Researcher: This site on the sensory transduction protein RegX3 mixes charged side chains with tryptophans and small nonpolar patches. A minibinder has to cover the greasy parts without stranding a charge.

The target is: MRILLVEDDDRVVAALTAALQRMNPQVTRARTGAEAWELYQEADLILLDMGLPDKDGFALCRQIRAQSDVPIIAVTARREESSVVSALRAGVDDYVTKPYRLAELMARIDAVMRRFGRQPVEPTSQVGDLLVDRGARQAYVAGQAVPLARKEFDLLSMLMQADGDLLTREALMEAIWETCWVGASRTLDVHVATLRSKLGRPGLIETVRGVGYRIATDTAGVQD

The starting binder is: SALAEIKREFYALAERLRKMPFREAILELDEFIDRFDASDAFTEAERMEMYELFVEFHDELPDR

Predicted structure:
């Protein structure tokens, strides 16, 4: 994914680039609004600091939006309702106020990218004889329906969509339980345990101890 | 039995948790699960039975 990062502070760029690595991005940095205007056509997502040195960030957003529907997330120091409304009317897809947590920014990127269909949710996913049908909210193992609780299905669906990528405990808790609990939920582990038991496929859901979980999509090496 | 006793303890806790704000309820449930997991008194089958009760209870809680 190609990300245009419009930011003139080298420390902010370094921090954001490090945080964005989980998305395997190509990050291009623009220091100014003029540079962003030269580069926006190559981006799949724009992270735009509204405090640009050379132009009004709202004006830049309007200018880009007149030519493109590329997702834009504004980063602003202003919290007043009028500034938020002005950002949305300028055509940004979401905004983040400073100071911000990187986890919040990453969650907003994920939400914006889902809305634009840049990473569409597949109607079905399959690994071996496990099939997840998202329209029916049903899992099948060897063609047999496996009834899952609501959070168990959401957990499995999210792991399958990640397609072998590691999902951290914090990301899973935030997405499924809509909360940002630091380091402290046995609830996730219980749901993983019951999900594993219901699927009956040892090793399908891998634990990365102390970090999170993933679907074992590269088990092709197990054949040999 | 230890299973019957832990179930009674859990059901009593669940009645209290339903009356609490969501965040507090989940934190107390986590503490209960930690104590349960630390015990050596239960078989794997009994442990999974309790885990299903925890999952079912979580489905009853309002989303927050």
């Amino acid at each position: 994914m190609r990300i245009l990062l419009v930011e003139d502070d080298d420390r902010v760029v370094a921090a954001l680039t490090a945080a964005l690595q989980r998305m395997n991005p190509q990050v291009t940095r623009a220091r100014t609004g003029a540079e962003a205007w030269e580069l926006y056509q190559e981006a799949d997502l724009i992270l735009l600091d509204m405090g640009l040195p050379d132009k009004d960030g709202f004006a830049l957003c309007r200018q880009i939006r007149a030519q493109s529907d590329v997702p834009i997330i504004a980063v602003t120091a202003r919290r007043e309702e009028s500034s938020v409304v002005s950002a949305l009317r300028a055509g940004v897809d979401d905004y983040v106020t400073k100071p911000y947590r990187l986890a919040e920014l990453m969650a907003r990127i994920d939400a914006v990218m889902r809305r634009f269909g840049r990473q569409p949710v597949e109607p079905t996913s399959q690994v071996g004889d496990l099939l997840v049908d998202r329209g029916a909210r049903q899992a099948y193992v060897a063609g047999q329906a496996v009834p899952l609780a609501r959070k168990e299905f959401d957990l499995l669906s999210m792991l399958m969509q990640a397609d072998g990528d590691l999902l951290t405990r914090e990301a899973l808790m935030e997405a499924i339980w809509e909360t940002c609990w630091v380091g402290a939920s046995r609830t996730l582990d219980v749901h993983v345990a019951t999900l594993r038991s219901k699927l009956g496929r040892p090793g399908l859901i891998e634990t990365v101890r102390g970090v999170g979980y993933r679907i074992a999509t590269d088990t092709a090496g197990v054949q040999d | 039995s230890a299973l019957a006793e832990i179930k009674r303890e859990f059901y009593a806790l669940a009645e209290r948790l339903r009356k609490m704000p969501f965040r507090e309820a989940i934190l107390e449930l986590d503490e209960f699960i930690d104590r349960f997991d630390a015990s050596d008194a239960f078989t794997e089958a009994e442990r999974m039975e309790m885990y299903e009760l925890f999952v079912e209870f979580h489905d009853e809680l309002p989303d927050r």

Modeller: All the structures and outcomes here are computed, not measured, and each is judged at the predicted interface. Each variant is compared with the parent sequence, meaning the best design so far.

Researcher: Would the binder mutations Y51H and E52D leave binding unaffected?

Modeller: No, predicted binding drops sharply. In the parent's third helix, Y51 rests against target V190 and A193, while E52 touches T194 and forms a salt bridge with K198, despite the like charge of target E152 nearby. Smaller side chains may fall short of these partners, but the variant has no reliable pose to check.

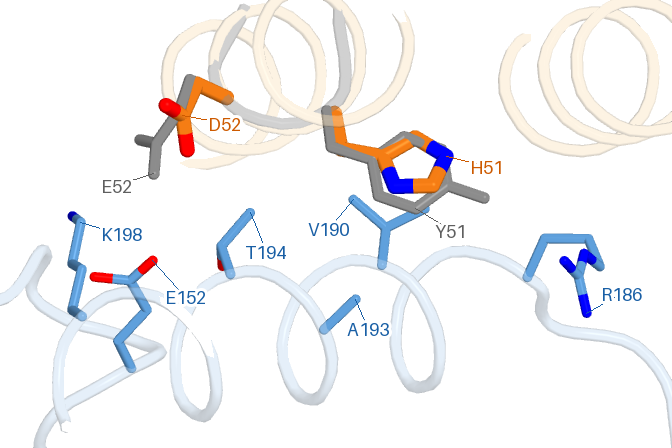
Y51H and E52D overlaid on the parent pose near target V190, A193 and K198, with old side chains gray, new ones orange and target residues blue. Dashes in these pictures mark polar contacts in a single prediction; a bond that most other predictions lack is treated as absent in the text.

Researcher: Is the variant with D30R and M48I better, worse or a tie?

Modeller: Much worse in the prediction, with no dependable pose. D30, in the binder's second helix, hydrogen-bonds to the backbone of target R186 and T187, and M48 lies against T194. Arginine cannot accept those bonds and brings positive charge toward R186, a plausible cause, though M48I may contribute.

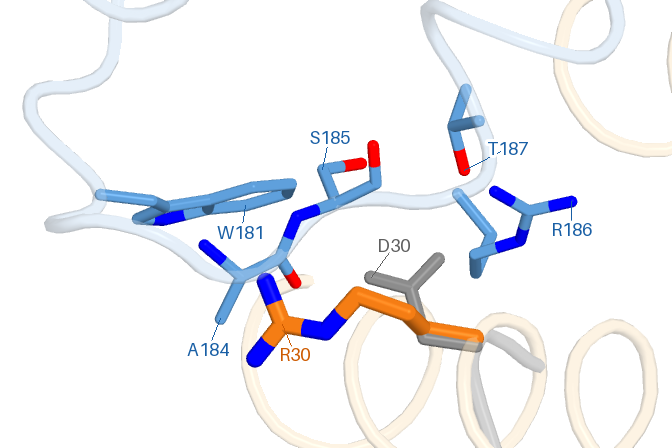
D30R overlaid on the parent pose near target R186 and T187.

Researcher: Do I26L and D30N improve or worsen binding?

Modeller: They worsen predicted binding greatly. Binder I26 originally touches target W181, and leucine keeps its greasiness with a different shape. Asparagine keeps the shape of D30 but loses the charge. Both look mild, yet the model cannot place this binder confidently, and their effects are inseparable.

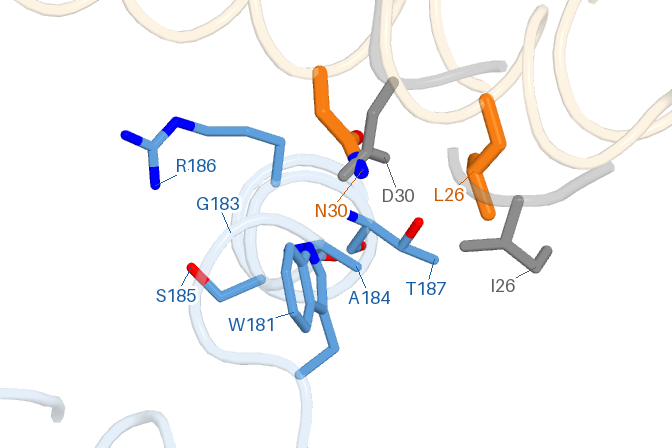
I26L and D30N near target W181, R186 and T187.

Researcher: Does the binder bind better with M48Y and E52M?

Modeller: No, it is predicted to be far worse. Both original residues contact target T194. Tyrosine puts a rigid ring there, and methionine cannot form the salt bridge with K198. Without a trustworthy pose, these remain possible explanations.

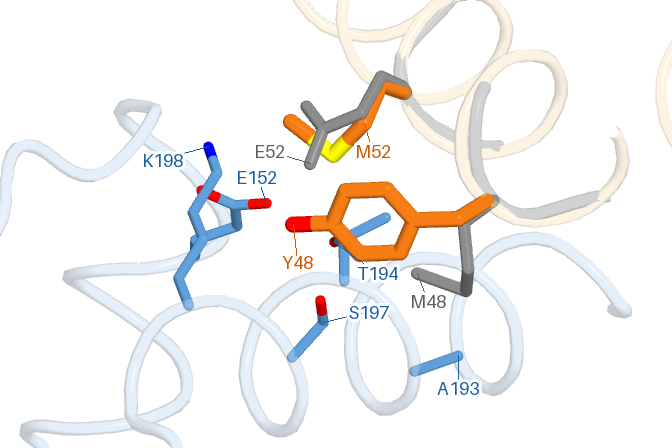
M48Y and E52M overlaid on the parent pose near target T194 and K198.

Researcher: Is binding unchanged by I26Y and D34E?

Modeller: No, predicted binding rises. Y26 lies against target W177, whereas isoleucine touched W181. E34 stays against R186 but loses the salt bridge, and binder D59 gains a hydrogen bond to the K151 backbone. Aromatic packing may explain the gain, although neither mutation is isolated. Both enter the parent sequence.

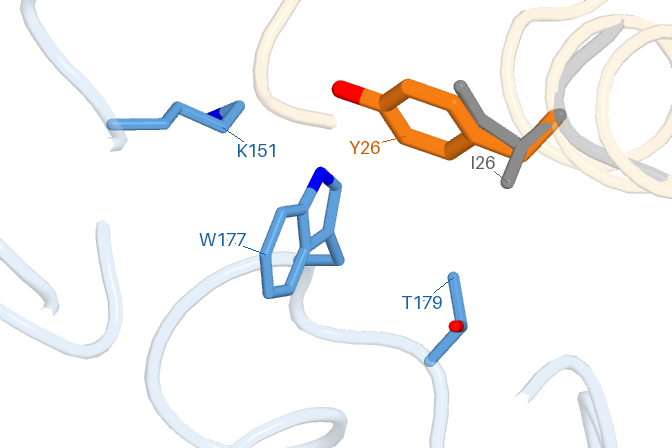
I26Y near target W177, with the old binder overlaid on the new pose.

Researcher: How would you label D30M with V55Q: better, worse or tied?

Modeller: Far worse, as computed, and no convincing pose emerges. Methionine cannot reproduce the hydrogen bonds from D30 to target T187. Glutamine puts a longer, polar side chain where V55 nestles among target E152, H191 and T194. Either could disrupt the fit.

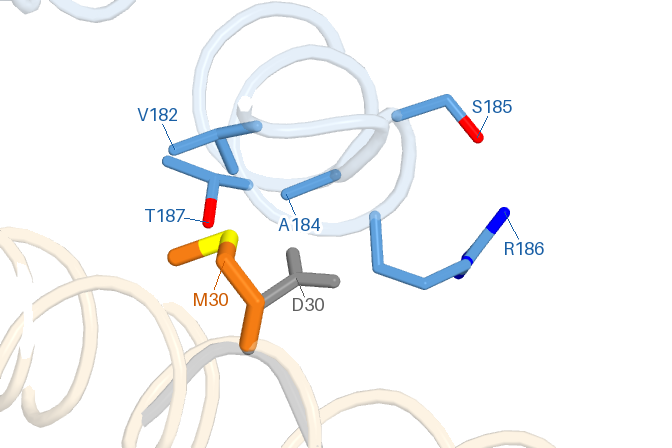
D30M overlaid on the parent pose near target R186 and T187.

Researcher: Can you tell me whether D59W and D63K help or hurt?

Modeller: They hurt predicted binding badly. Binder D59 hydrogen-bonds to the backbone of target R150 and K151, and D63, in the binder's tail, forms salt bridges with both. Replacing these acids with a bulky ring and a positive charge probably suits that basic patch poorly, though the variant's pose is too uncertain to say.

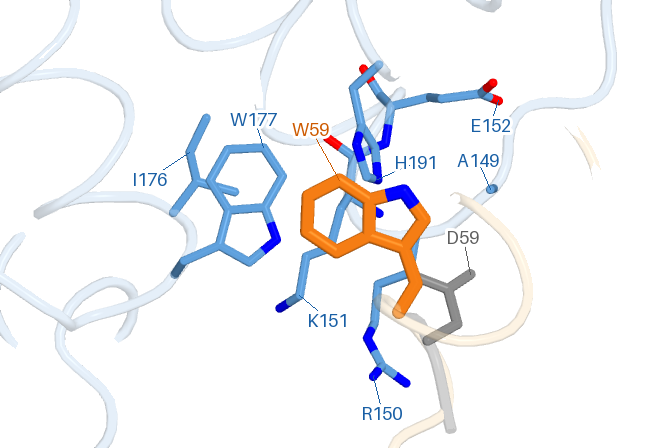
D59W overlaid on the parent pose near target R150 and K151.

Researcher: Is binding any stronger with E34L and F54Q?

Modeller: No, it is expected to be much weaker. L34 still touches target R186, but offers it no opposite charge. F54 covered V190, while Q54 makes no lasting contact with the target. Losing that nonpolar cover may matter alongside losing the acid.

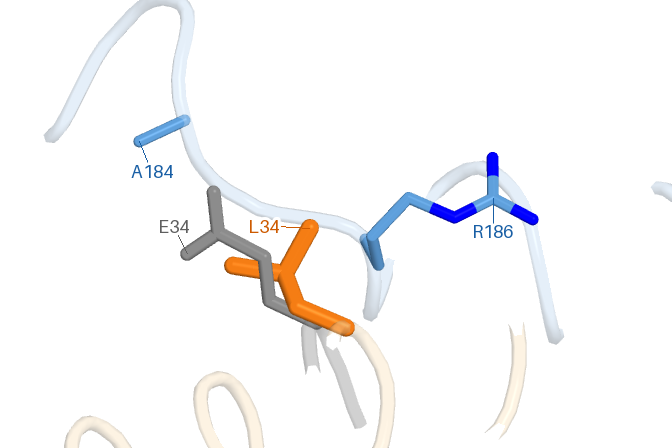
E34L near target A184 and R186.

Researcher: Would E34D and M48Q leave things as they are?

Modeller: No, modelled binding falls steeply. Restoring D34 recovers the salt bridge with target R186, but Q48 trades methionine's packing on T194 for a hydrogen bond to S197. Binder D59 also loses its bond to the K151 backbone. The new polar contacts apparently do not make up for the losses.

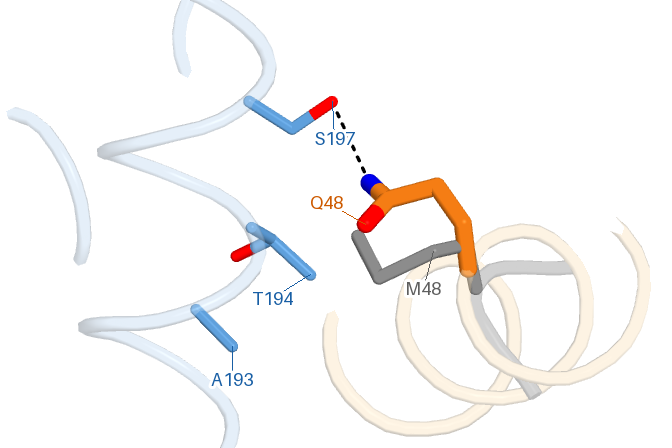
M48Q near target T194 and S197.

Researcher: Where do F57L and H58D fall: better, worse or level?

Modeller: Far better in the prediction. H58 lay against target T187 and H191. D58 still touches H191, forms a salt bridge with K151 and hydrogen-bonds to W177 and T187. Binder E34 gains a salt bridge with R186, although D30 and D59 lose some backbone hydrogen bonds. Position 57 has no persistent target contact before or after, so I infer that a small acid among these donors matters most, without a variant to isolate it. Both mutations carry forward.

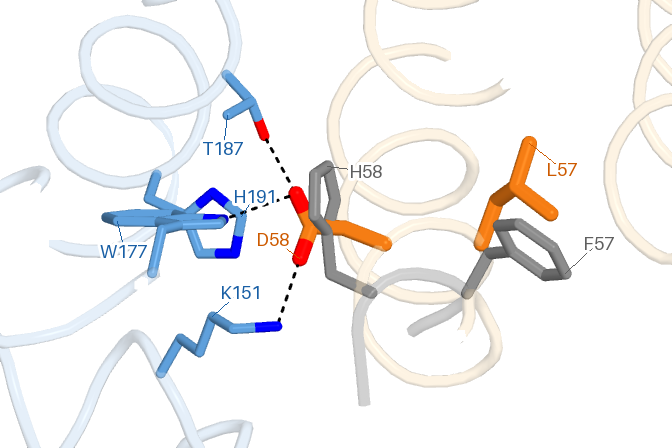
F57L and H58D with target K151, W177, T187 and H191.

Researcher: Do F54Y and R64I strengthen or weaken binding?

Modeller: They weaken it greatly in the model. Y54 keeps the contact with target V190 and adds a hydrogen bond to T187, while binder D58 loses its own bond to T187, so the hydroxyl may compete for that partner. E34 also loses its salt bridge. At the binder's end, I64 only grazes T179, where arginine had no stable contact.

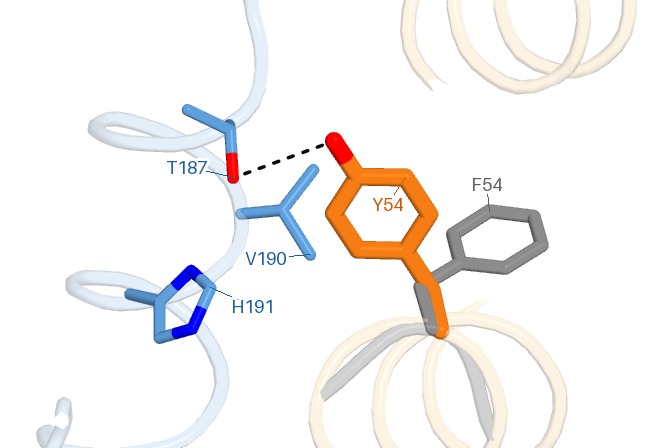
F54Y near target T187 and V190, with the old binder overlaid on the new pose.

Researcher: Does the binder do better with L27F and Y51H?

Modeller: No, predicted binding is worse. F27 reaches target R89, V182 and G183, where leucine had no regular contact. H51 keeps V190 but loses A193, and the E52 bridge to K198 and the D58 bond to T187 disappear. Extra contact in one place seems not to offset a looser third helix.

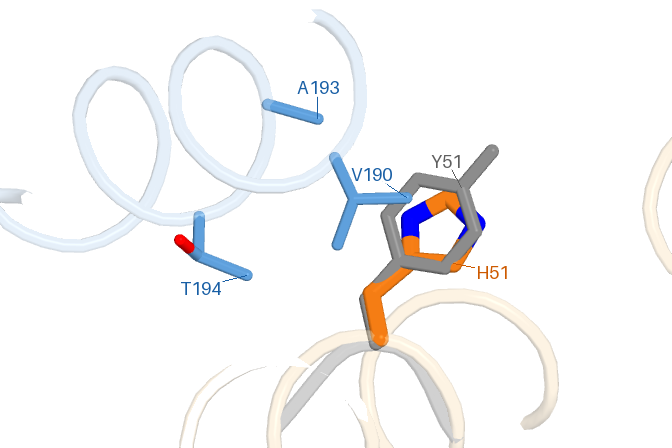
Y51H near target V190 and A193, with the old binder overlaid on the new pose.

Researcher: Is it true that R23S and D58W make no difference?

Modeller: No, computed binding drops a long way. Neither residue at binder position 23 holds a target contact here. W58 lies against target W177, T187 and H191 but gives up aspartate's hydrogen bonds and K151 salt bridge, and E34 and E52 lose their bridges too. This suggests that position 58 needs charge and hydrogen bonding more than bulk.

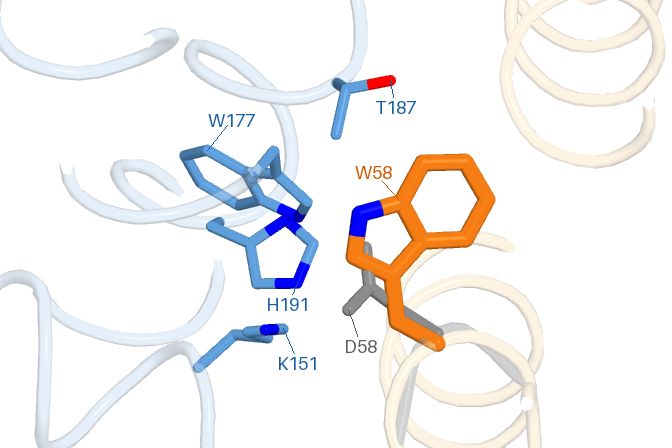
D58W near target K151, W177, T187 and H191, with the old binder overlaid on the new pose.

Researcher: Would you call F22K with Y51K better, worse or a tie?

Modeller: A predicted tie, so the parent sequence stays. K22 touches target C180 as phenylalanine did, and K51 keeps both V190 and A193, although E52 loses its bridge to K198. Lysine's long carbon stem may stand in for a ring, or the two mutations may offset each other.

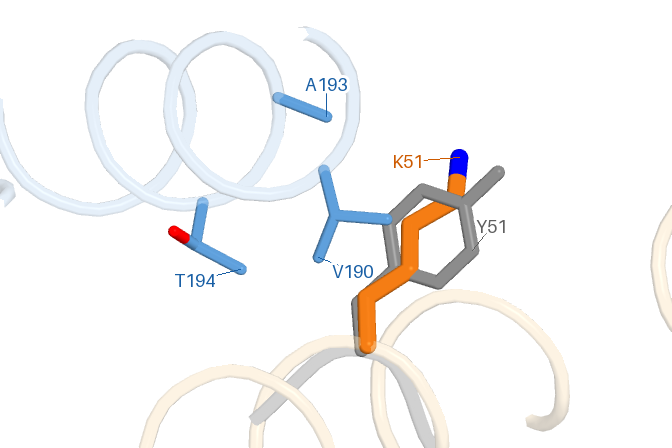
Y51K near target V190, A193 and T194.

Researcher: Does F22K help or hurt when paired with E56D?

Modeller: The pair improves predicted binding. K22 now leaves target C180, hydrogen-bonds to the W177 backbone and lies against W181. Binder D58 and D59 gain interactions with K151, and Y26 reaches T187. Position 56 has no sustained target contact with either acid. Lysine's amine and stem seem to suit these tryptophans, but the previous tie cautions against crediting it alone. Both mutations join the parent sequence.

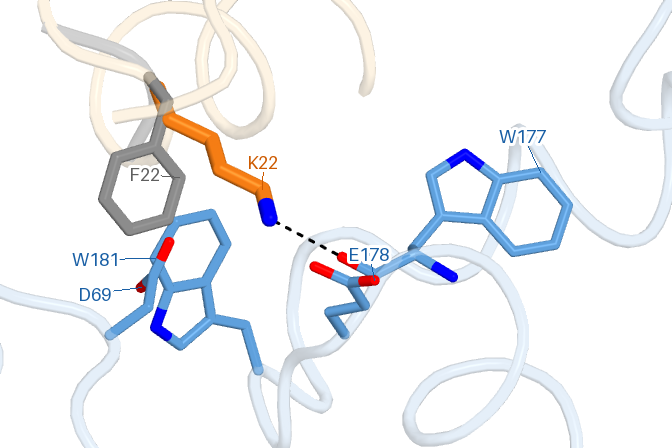
F22K near target W177 and W181, with the old binder overlaid on the new pose.

Researcher: Do M48L and D59Y give better binding?

Modeller: No, it is predicted to be much worse. L48 touches target S197 instead of T194. Y59 hydrogen-bonds to R150 but sacrifices the salt bridge with K151, and binder D58 loses its backbone bond to that lysine. Either the shifted packing or the lost charge could be responsible.

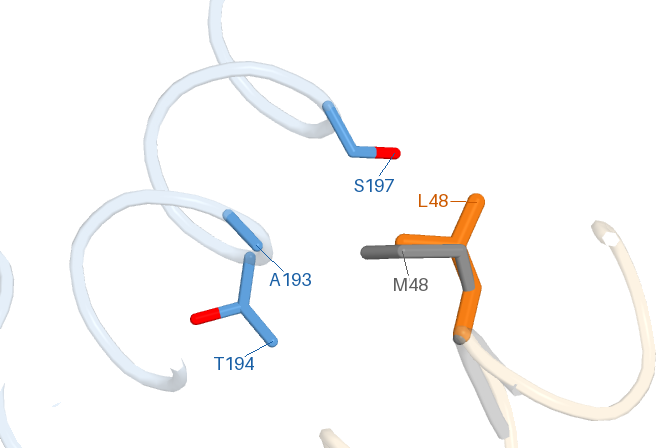
M48L near target T194 and S197.

Researcher: Would binding be unaffected by Y26L and Y51N?

Modeller: No, it falls in the prediction. L26 keeps target W177 but loses T187, and N51 keeps V190 but loses A193, as histidine did. Although binder M48 picks up A193 and S197, the shorter side chains seem to cover the site less well.

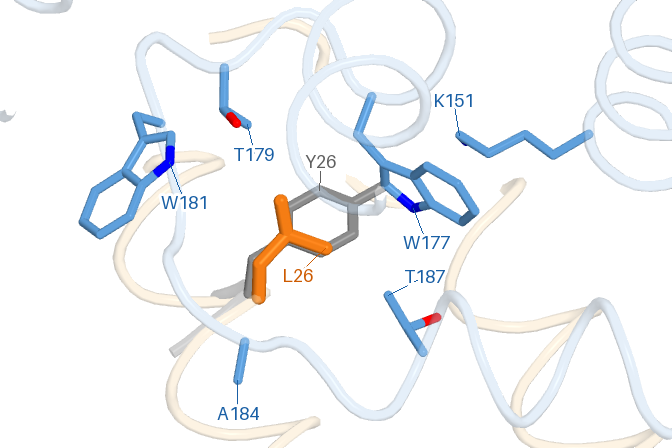
Y26L near target W177 and T187.

Researcher: Are D30I and M48Y a gain, a loss or a tie?

Modeller: A large predicted loss. I30 still touches target A184 and R186, but has neither aspartate's salt bridge with R186 nor its hydrogen bond to that backbone. Binder E34 also loses R186, and Y48 lies against A193 and S197 rather than T194. Both positions lose their original interactions, so the blame cannot be divided.

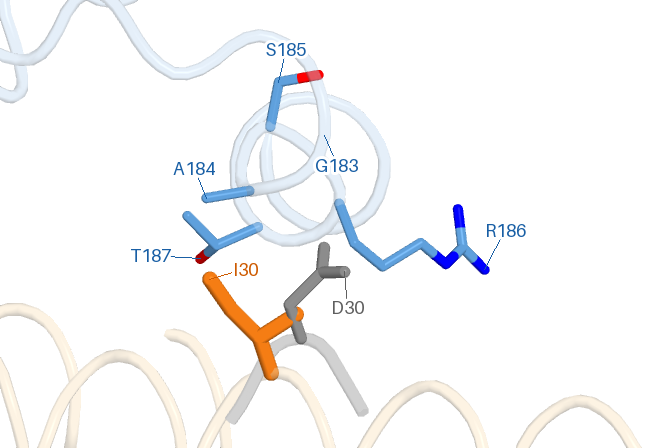
D30I near target A184, R186 and T187.

Researcher: Which design comes out best overall?

Modeller: The one carrying F22K, I26Y, D34E, E56D, F57L and H58D. Its modelled interface is confident, and its predicted binding is far better than the starting binder's.

Its sequence is: SALAEIKREFYALAERLRKMPKREAYLELDEFIERFDASDAFTEAERMEMYELFVDLDDELPDR

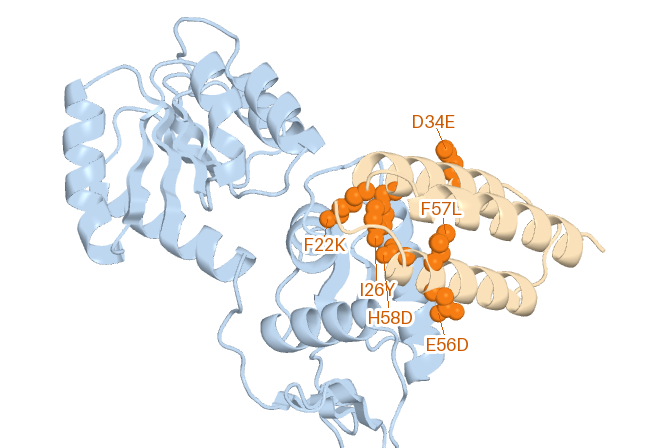
The final complex, with the target pale blue, the binder pale orange and side chains that differ from the start as orange spheres.

Researcher: What does this target want from a binder?

Modeller: The predictions favor acids facing its basic residues: binder D30 and E34 at target R186, D58 and D59 at K151, and E52 at K198. The small acids at 30 and 58 also accept hydrogen bonds, from the R186 backbone and from W177 and T187 respectively.

Between these, the models favor nonpolar packing: binder I33 and F54 on target V190, M48 and V55 on T194, and a side chain at 51 long enough to reach both V190 and A193. By the target's tryptophans, they favor tyrosine at 26 and lysine at 22.

They disfavor replacing D30, D58, D59 or M48, adding polarity at 54, and trading established packing or salt bridges for a new hydrogen bond. Since the mutations come in pairs, each preference for a single position remains an inference.